Reading the interface between a minibinder and a Glycomyces DUF222 protein

The starting design is an 81-residue helical minibinder set against a DUF222 domain-containing protein from Glycomyces.

Target sequence: MKPEELHRRHLAALITGDAAETERVRRWFKPLDHATAAMYLRAAVAASLEYRFGPGAGLGAGPIDYDELAAFTAEIRRSSDTAEPPPDHLAIESVVRALYGEPHLLEPLAEHQRAATHHVLLRKQIEARPWLGANPGHLIDRAKTTMTAWVLG

Starting binder sequence: MSPRTRKEAFEMVLAALEELAKQKGIDEEDLTKDEIEEYGVKLAEKNLPLAVLLSMVIEHLDEKNSKVNVEEIRDFIKNYN

Here is the predicted structure of the unmutated complex.
């Protein structure tokens, strides 16, 4: 399978919440595919957050309005009160702030914390805007544009 | 992570490979594909965009049935622009 097709399938499975397809696609990953997949996930999260916090996530936007961030984190807390394990809400705040003017806040998070937190953020954006899940190609295309800018300039 | 200029990103890839060879005590032209990929995995923990750039270069060389070594990576980077 070509690398671009592999990563589009993987991200589509994440966007639609298809755990079985996610696992099946990951069996095809070469070691560096995990890095590319992490970048696609981060870019999809950035693109999805633009619907809430405005354009330029991870591309120079900021500073974030802290009152709007507080409202956002409160929404996530309310919609996650039965989750097992509960989300790391401090990591959620750090990731959003990192995308909106404070990139250094990502540095203290281990890679597994970053991955888990971005995944939670993606799920929450799809829950808030189900039309993103109904047409995963839309968010995938935006994610590719964003990560291309991050990687190549 | 703010984007770097394309030139700076490519120069960082080459510098990373030079440093890898130095750490191994070998000529950079003797780095194998497996060694380059293993380094990329470790690099992803510190600089995810750079690891992804390296992965893209390796994938391009694989697609063209080119040998994956420092010489070919340098040629790809030089000709990309």
């Amino acid at each position: 399978m070509k690398p671009e097709e592999l990563h589009r399938r993987h991200l589509a499975a994440l966007i639609t919440g298809d755990a079985a397809e996610t696992e099946r696609v990951r069996r095809w990953f070469k070691p560096l595919d995990h890095a590319t997949a992490a970048m696609y996930l981060r870019a999809a999260v950035a693109a999805s957050l633009e619907y809430r916090f405005g354009p330029g996530a991870g591309l120079g936007a900021g500073p974030i309005d802290y009152d709007e961030l507080a409202a956002f984190t409160a929404e996530i807390r309310r919609s996650s009160d039965t989750a097992e394990p509960p989300p790391d809400h401090l990591a959620i705040e750090s990731v959003v702030r990192a995308l909106y003017g404070e990139p250094h806040l990502l540095e203290p998070l281990a890679e597994h914390q970053r991955a888990a937190t971005h995944h939670v953020l993606l799920r929450k954006q799809i829950e808030a805007r189900p039309w993103l899940g109904a047409n995963p190609g839309h968010l995938i295309d935006r994610a590719k544009t964003t990560m291309t800018a991050w990687v190549l300039g | 992570m703010s984007p770097r200029t394309r030139k700076e990103a490519f120069e960082m890839v080459l510098a990373a490979l030079e440093e890898l060879a130095k750490q191994k005590g070998i000529d950079e032209e003797d780095l194998t594909k497996d060694e380059i990929e293993e380094y990329g995995v470790k690099l992803a923990e510190k600089n995810l965009p750079l690891a992804v750039l390296l992965s893209m270069v390796i994938e391009h060389l694989d697609e063209k049935n080119s040998k994956v070594n420092v010489e070919e990576i340098r040629d790809f980077i030089k000709n990309y622009n």

The binder's third helix lays Leu48, Pro49, Val52, Leu53 and Met56 across a largely nonpolar target surface that includes Ala35, Met39 and Val151. In helix 2, Glu37 and Val41 meet target Leu32, while Arg6 in helix 1 reaches target Leu152. All structures and outcomes here are computed, not measured. Each variant is compared with the baseline, the best design so far.

1. What happens with V41W and Y80F? Predicted binding is far weaker. Binder Val41 rests against target Pro31 and Leu32, and loop residue Tyr80 grazes target Leu152. The variant cannot be placed reliably. Tryptophan may be too bulky, but neither substitution is tested alone.

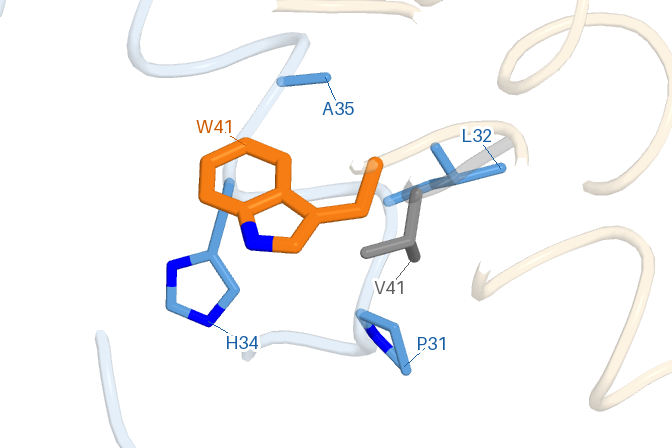
V41W near target Pro31, Leu32 and Ala35, with the old side chain gray, the new orange and target residues blue. These views use one predicted model apiece and draw its polar contacts as dashes; the text follows the consensus of the predictions, so the two can differ.

2. How does E37R fare? It is predicted to be strongly deleterious. Binder Glu37 lies against target Leu32, and with arginine no dependable pose emerges. A positive charge may be unwelcome near target Lys30.

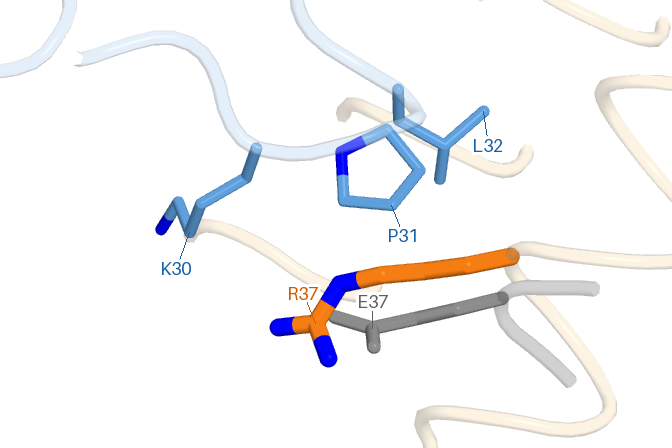
E37R overlaid on the earlier pose, with target Lys30, Pro31 and Leu32.

3. What do M1K and L53F do together? They give a poorer predicted binder. Binder position 1 loses its faint touch on target Trp150, position 53 shifts from target Val151 to Leu152, and Val41 leaves target Leu32. Either substitution could be responsible.

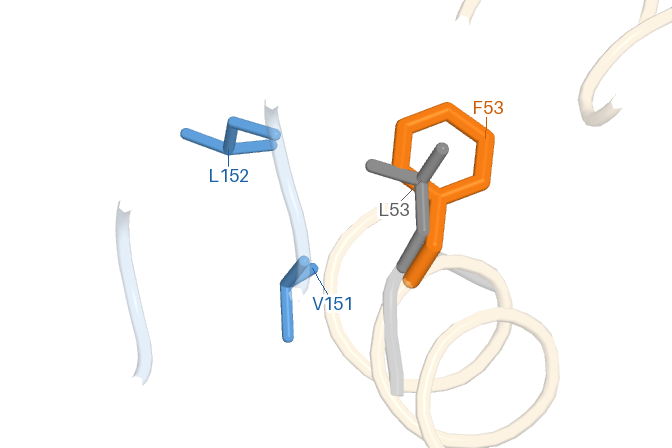
L53F beside target Val151 and Leu152.

4. What follows from E37D with L48Y? The pair is predicted to be neutral. Binder Asp37 keeps the negative charge and the contact with target Leu32. Tyr48 trades target Ala38 and Arg42 for a hydrogen bond to Glu111, so gains may offset losses.

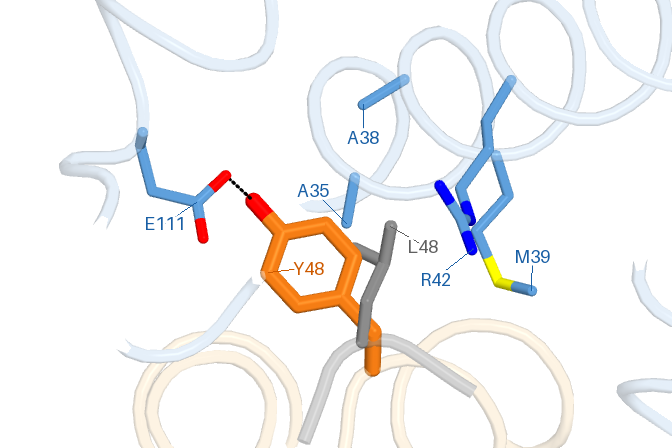
L48Y among target Ala35, Met39, Arg42 and Glu111.

5. How do A9S and D62E affect the design? Predicted binding is stronger, and both enter the baseline. Binder Ser9 only brushes target Val151 and Leu152. Glu62 forms a salt bridge with target Lys30, which the shorter aspartate scarcely reached. That extra reach may explain the gain, though it is not isolated.

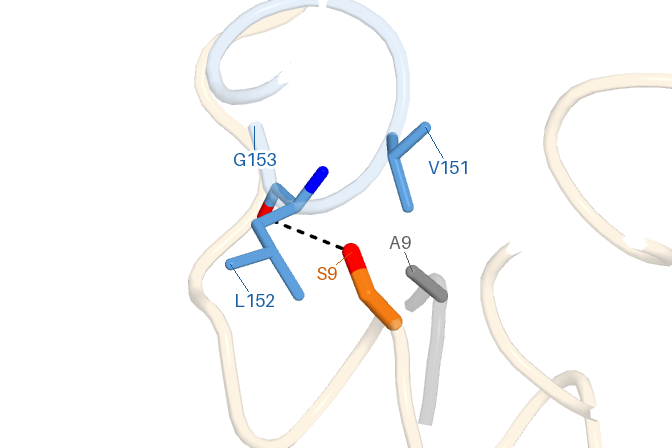
A9S near target Val151, Leu152 and Gly153.

6. What comes of P49V? It is predicted to be beneficial and is carried forward. This helix 3 position switches from target Met39 to Val151, while binder Arg4 gains a hydrogen bond to the backbone of target Trp150. Replacing rigid proline may let the binder settle differently.

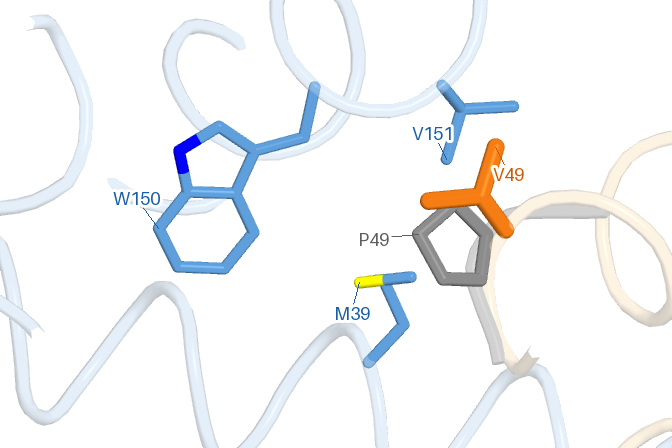
P49V with target Met39, Trp150 and Val151.

7. Does S55A matter? Predicted binding is weaker. Alanine still meets target Leu32, but binder Arg4 and Ser9 lose their baseline hydrogen bonds to the backbone of target Trp150 and Leu152, respectively. The local contact does not explain this.

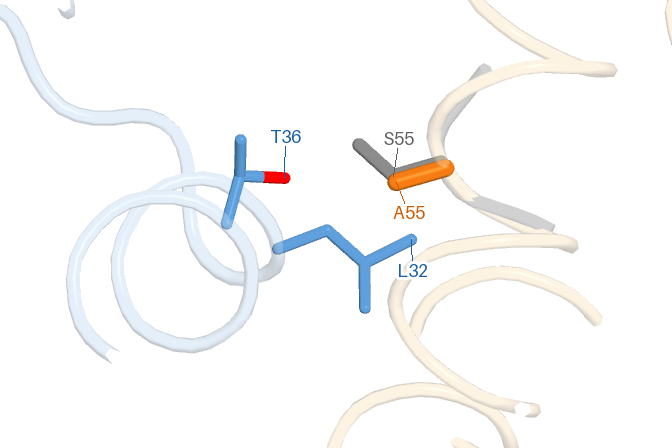
S55A beside target Leu32 and Thr36.

8. What does L53F do alone? It makes a much poorer predicted binder. Phenylalanine keeps the contact with target Val151, yet binder Arg4 and Ser9 lose their bonds to target Trp150 and Leu152. The larger ring may displace the target's C-terminal end.

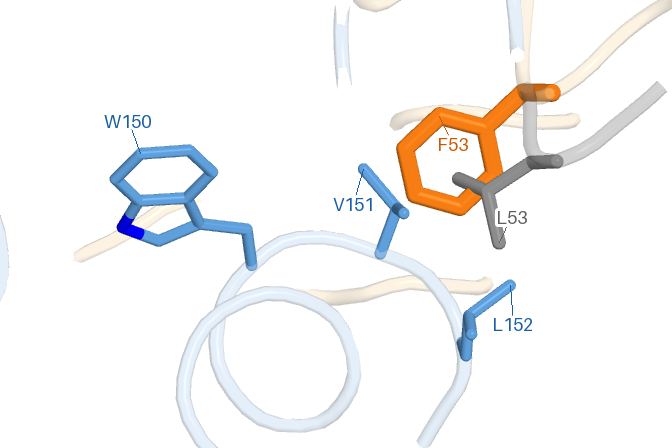
L53F with target Trp150, Val151 and Leu152.

9. How does R4Q combine with E45L? Predicted binding is far weaker. In the baseline, binder Arg4 hydrogen-bonds to the backbone of target Trp150 and Val151, and Glu45 bonds through its own backbone to target Arg114. The variant has no trustworthy pose, leaving the cause uncertain.

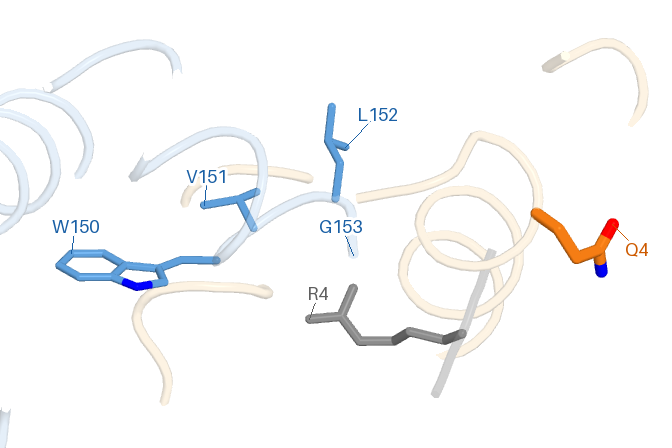
R4Q overlaid on the earlier pose, with target Trp150 through Gly153.

10. What about L48I and I58M? Predicted binding is about unchanged. Binder Ile48 gives up target Ala38 but retains Ala35, Met39 and Arg42, suggesting that a similar hydrophobic side chain suffices. Position 58 remains at the fringe of target Leu32.

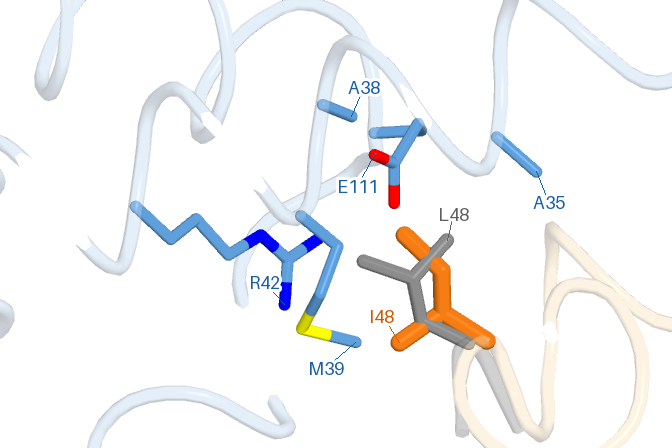
L48I among target Ala35, Ala38, Met39 and Arg42.

11. What is the effect of L54T? It is predicted to be neutral. The smaller, more polar threonine largely withdraws from target Leu32, while binder Val41 regains contact there, perhaps compensating.

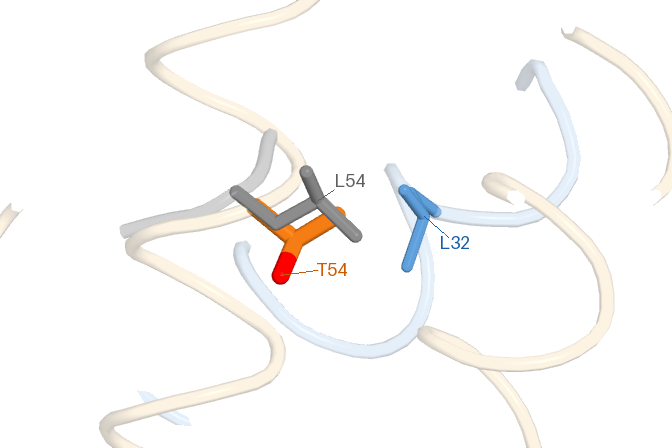
L54T beside target Leu32.

12. Where do R4G and L53I lead? The variant is a poorer predicted binder. Binder Ile53 still meets target Val151, but Gly4 has no side chain to bond with the target backbone. Losing arginine is a plausible cause, though isoleucine may contribute.

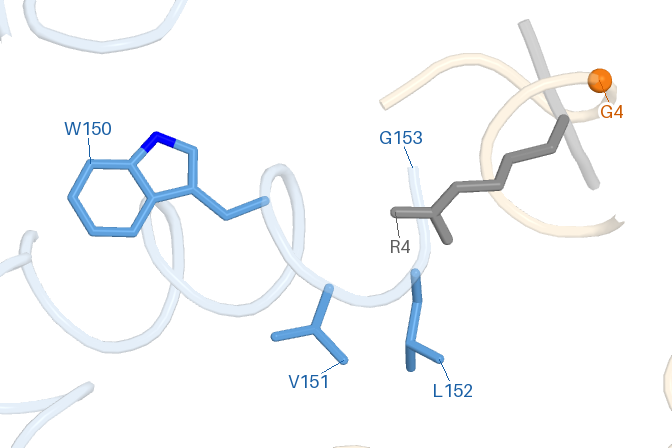
R4G near target Trp150 through Gly153.

13. Does R6Q shift the balance? Predicted binding stays about level. Glutamine only skims target Leu152, where arginine rested, but binder Leu53 picks up that contact. Arg6 appears dispensable in this baseline.

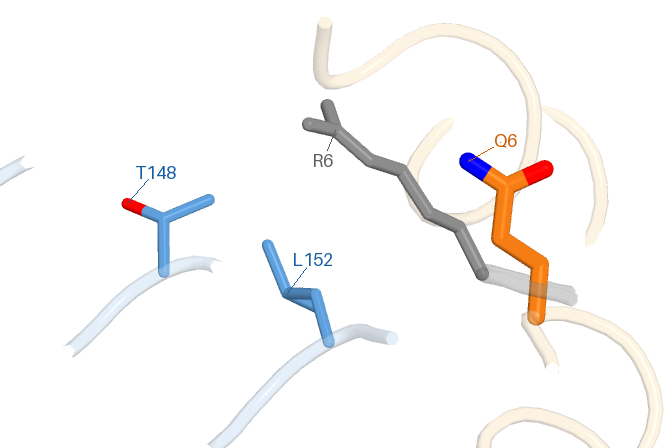
R6Q with target Thr148 and Leu152.

14. How does S9L turn out? It is predicted to be strongly deleterious. Binder Ser9 hydrogen-bonds to the backbone of target Leu152, whereas leucine lacks a hydroxyl and merely grazes Val151. Binder Arg4 also loses its bond to target Trp150. The site seems to suit a small side chain.

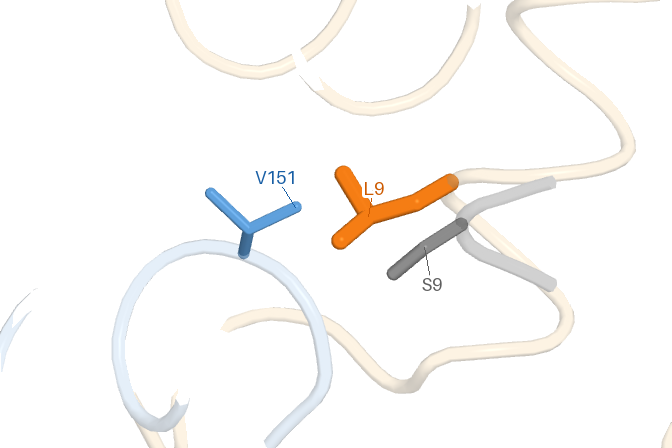
S9L near target Val151, with the old binder overlaid on the new pose.

15. What does S55G bring? It yields a better predicted binder and becomes the baseline. Glycine hardly contacts target Leu32, while binder Arg6 gains a hydrogen bond to the backbone of target Gly153 and binder Glu37 reaches target Pro31. The binder may reseat itself, but size alone cannot explain this, since alanine also shrinks the side chain.

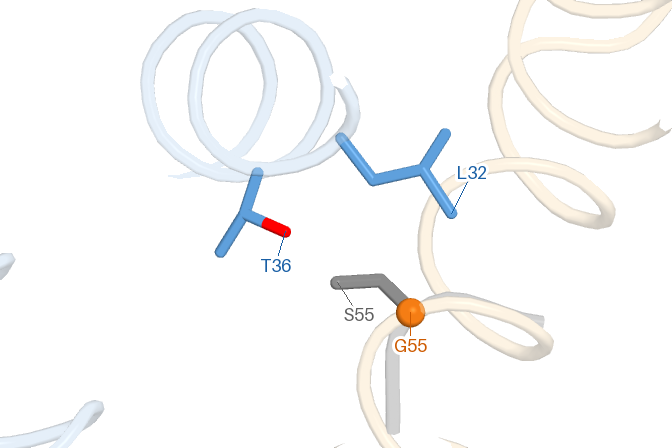
S55G beside target Leu32 and Thr36.

16. What results from E37D with V52F? Predicted binding is far weaker. Binder Val52 nestles among target Ala35, Thr36, Met39 and Val151, Glu37 meets target Pro31 and Leu32, and the variant finds no reliable placement. Crowding by phenylalanine is the likelier cause, since E37D was tolerated in an earlier pairing.

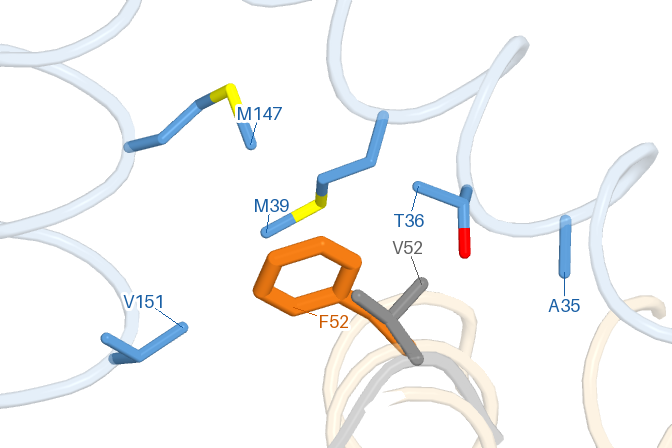
V52F among target Ala35, Thr36, Met39 and Val151.

17. How do S9L and E59F perform together? They make a much poorer predicted binder. Binder Phe59 stays against target Pro3 and removes a like charge near Asp33, but Leu9 has no lasting contact, and binder Arg4 and Arg6 lose their bonds to the target backbone. This echoes S9L alone, leaving the effect of E59F unknown.

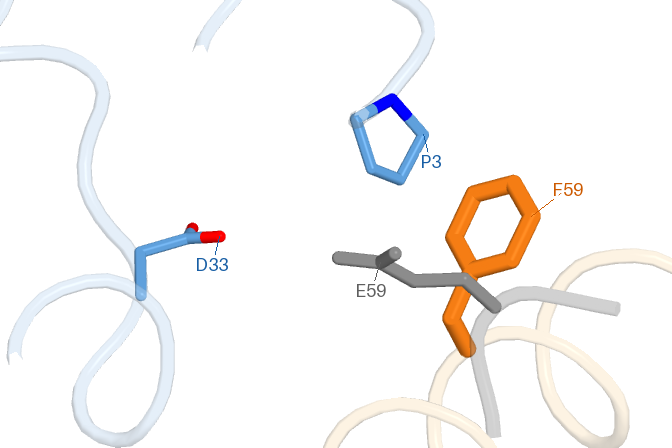
E59F near target Pro3 and Asp33.

18. What happens with R6Y and V41L? The pair is predicted to be strongly deleterious. Binder Leu41 keeps contact with target Pro31 and Leu32, whereas Tyr6 loses arginine's bond to target Gly153. Since glutamine was tolerated earlier at position 6, the rigid ring or added bulk at 41 may be responsible.

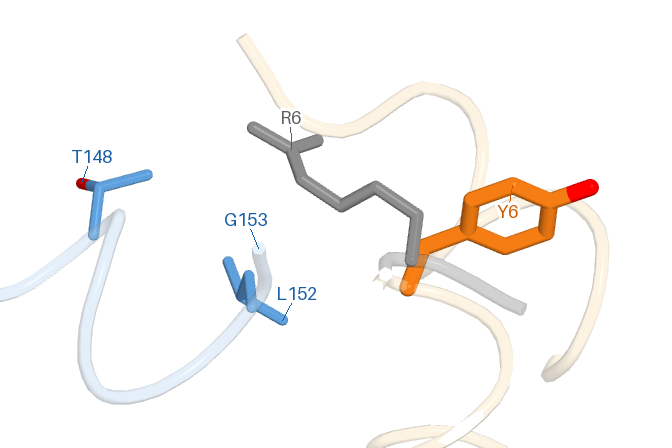
R6Y with target Thr148, Leu152 and Gly153.

The best design carries A9S, P49V, S55G and D62E, and its predicted binding is far stronger than the starting design's, with a confidently modelled interface.

Final binder sequence: MSPRTRKESFEMVLAALEELAKQKGIDEEDLTKDEIEEYGVKLAEKNLVLAVLLGMVIEHLEEKNSKVNVEEIRDFIKNYN

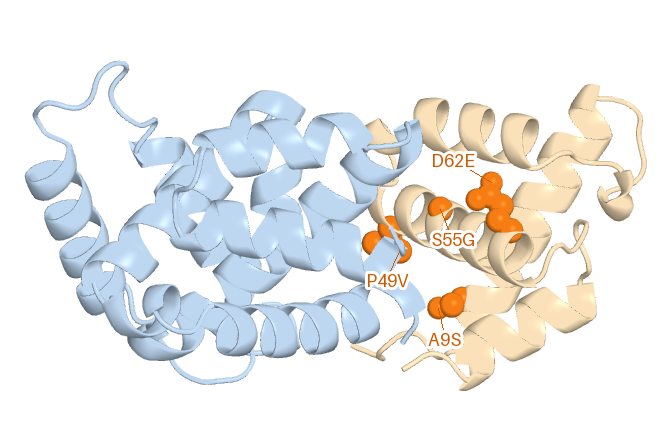
The final complex, with the target pale blue, the binder pale orange and side chains that differ from the start as orange spheres.

The predictions favor an aliphatic face on binder helix 3, with Leu48, Val49, Val52, Leu53 and Met56 covering the target surface around Ala35, Met39, Val151 and Leu152. Positions 48 and 54 tolerate some change, and glycine is the best residue tried at 55. Alongside, an acidic residue at 37 and valine at 41 suit the patch at target Pro31 and Leu32.

Around this core, the predictions favor hydrogen-bond donors for the target's C-terminal backbone, notably binder Arg4 and the small Ser9, with Arg6 also taking part, and a glutamate at 62 that reaches target Lys30. They disfavor leucine at binder position 9, arginine at 37, phenylalanine at 53 and alanine at 55. Aromatic residues at 6, 41 or 52 and the loss of Arg4 also look unfavorable, though that evidence comes only from paired substitutions.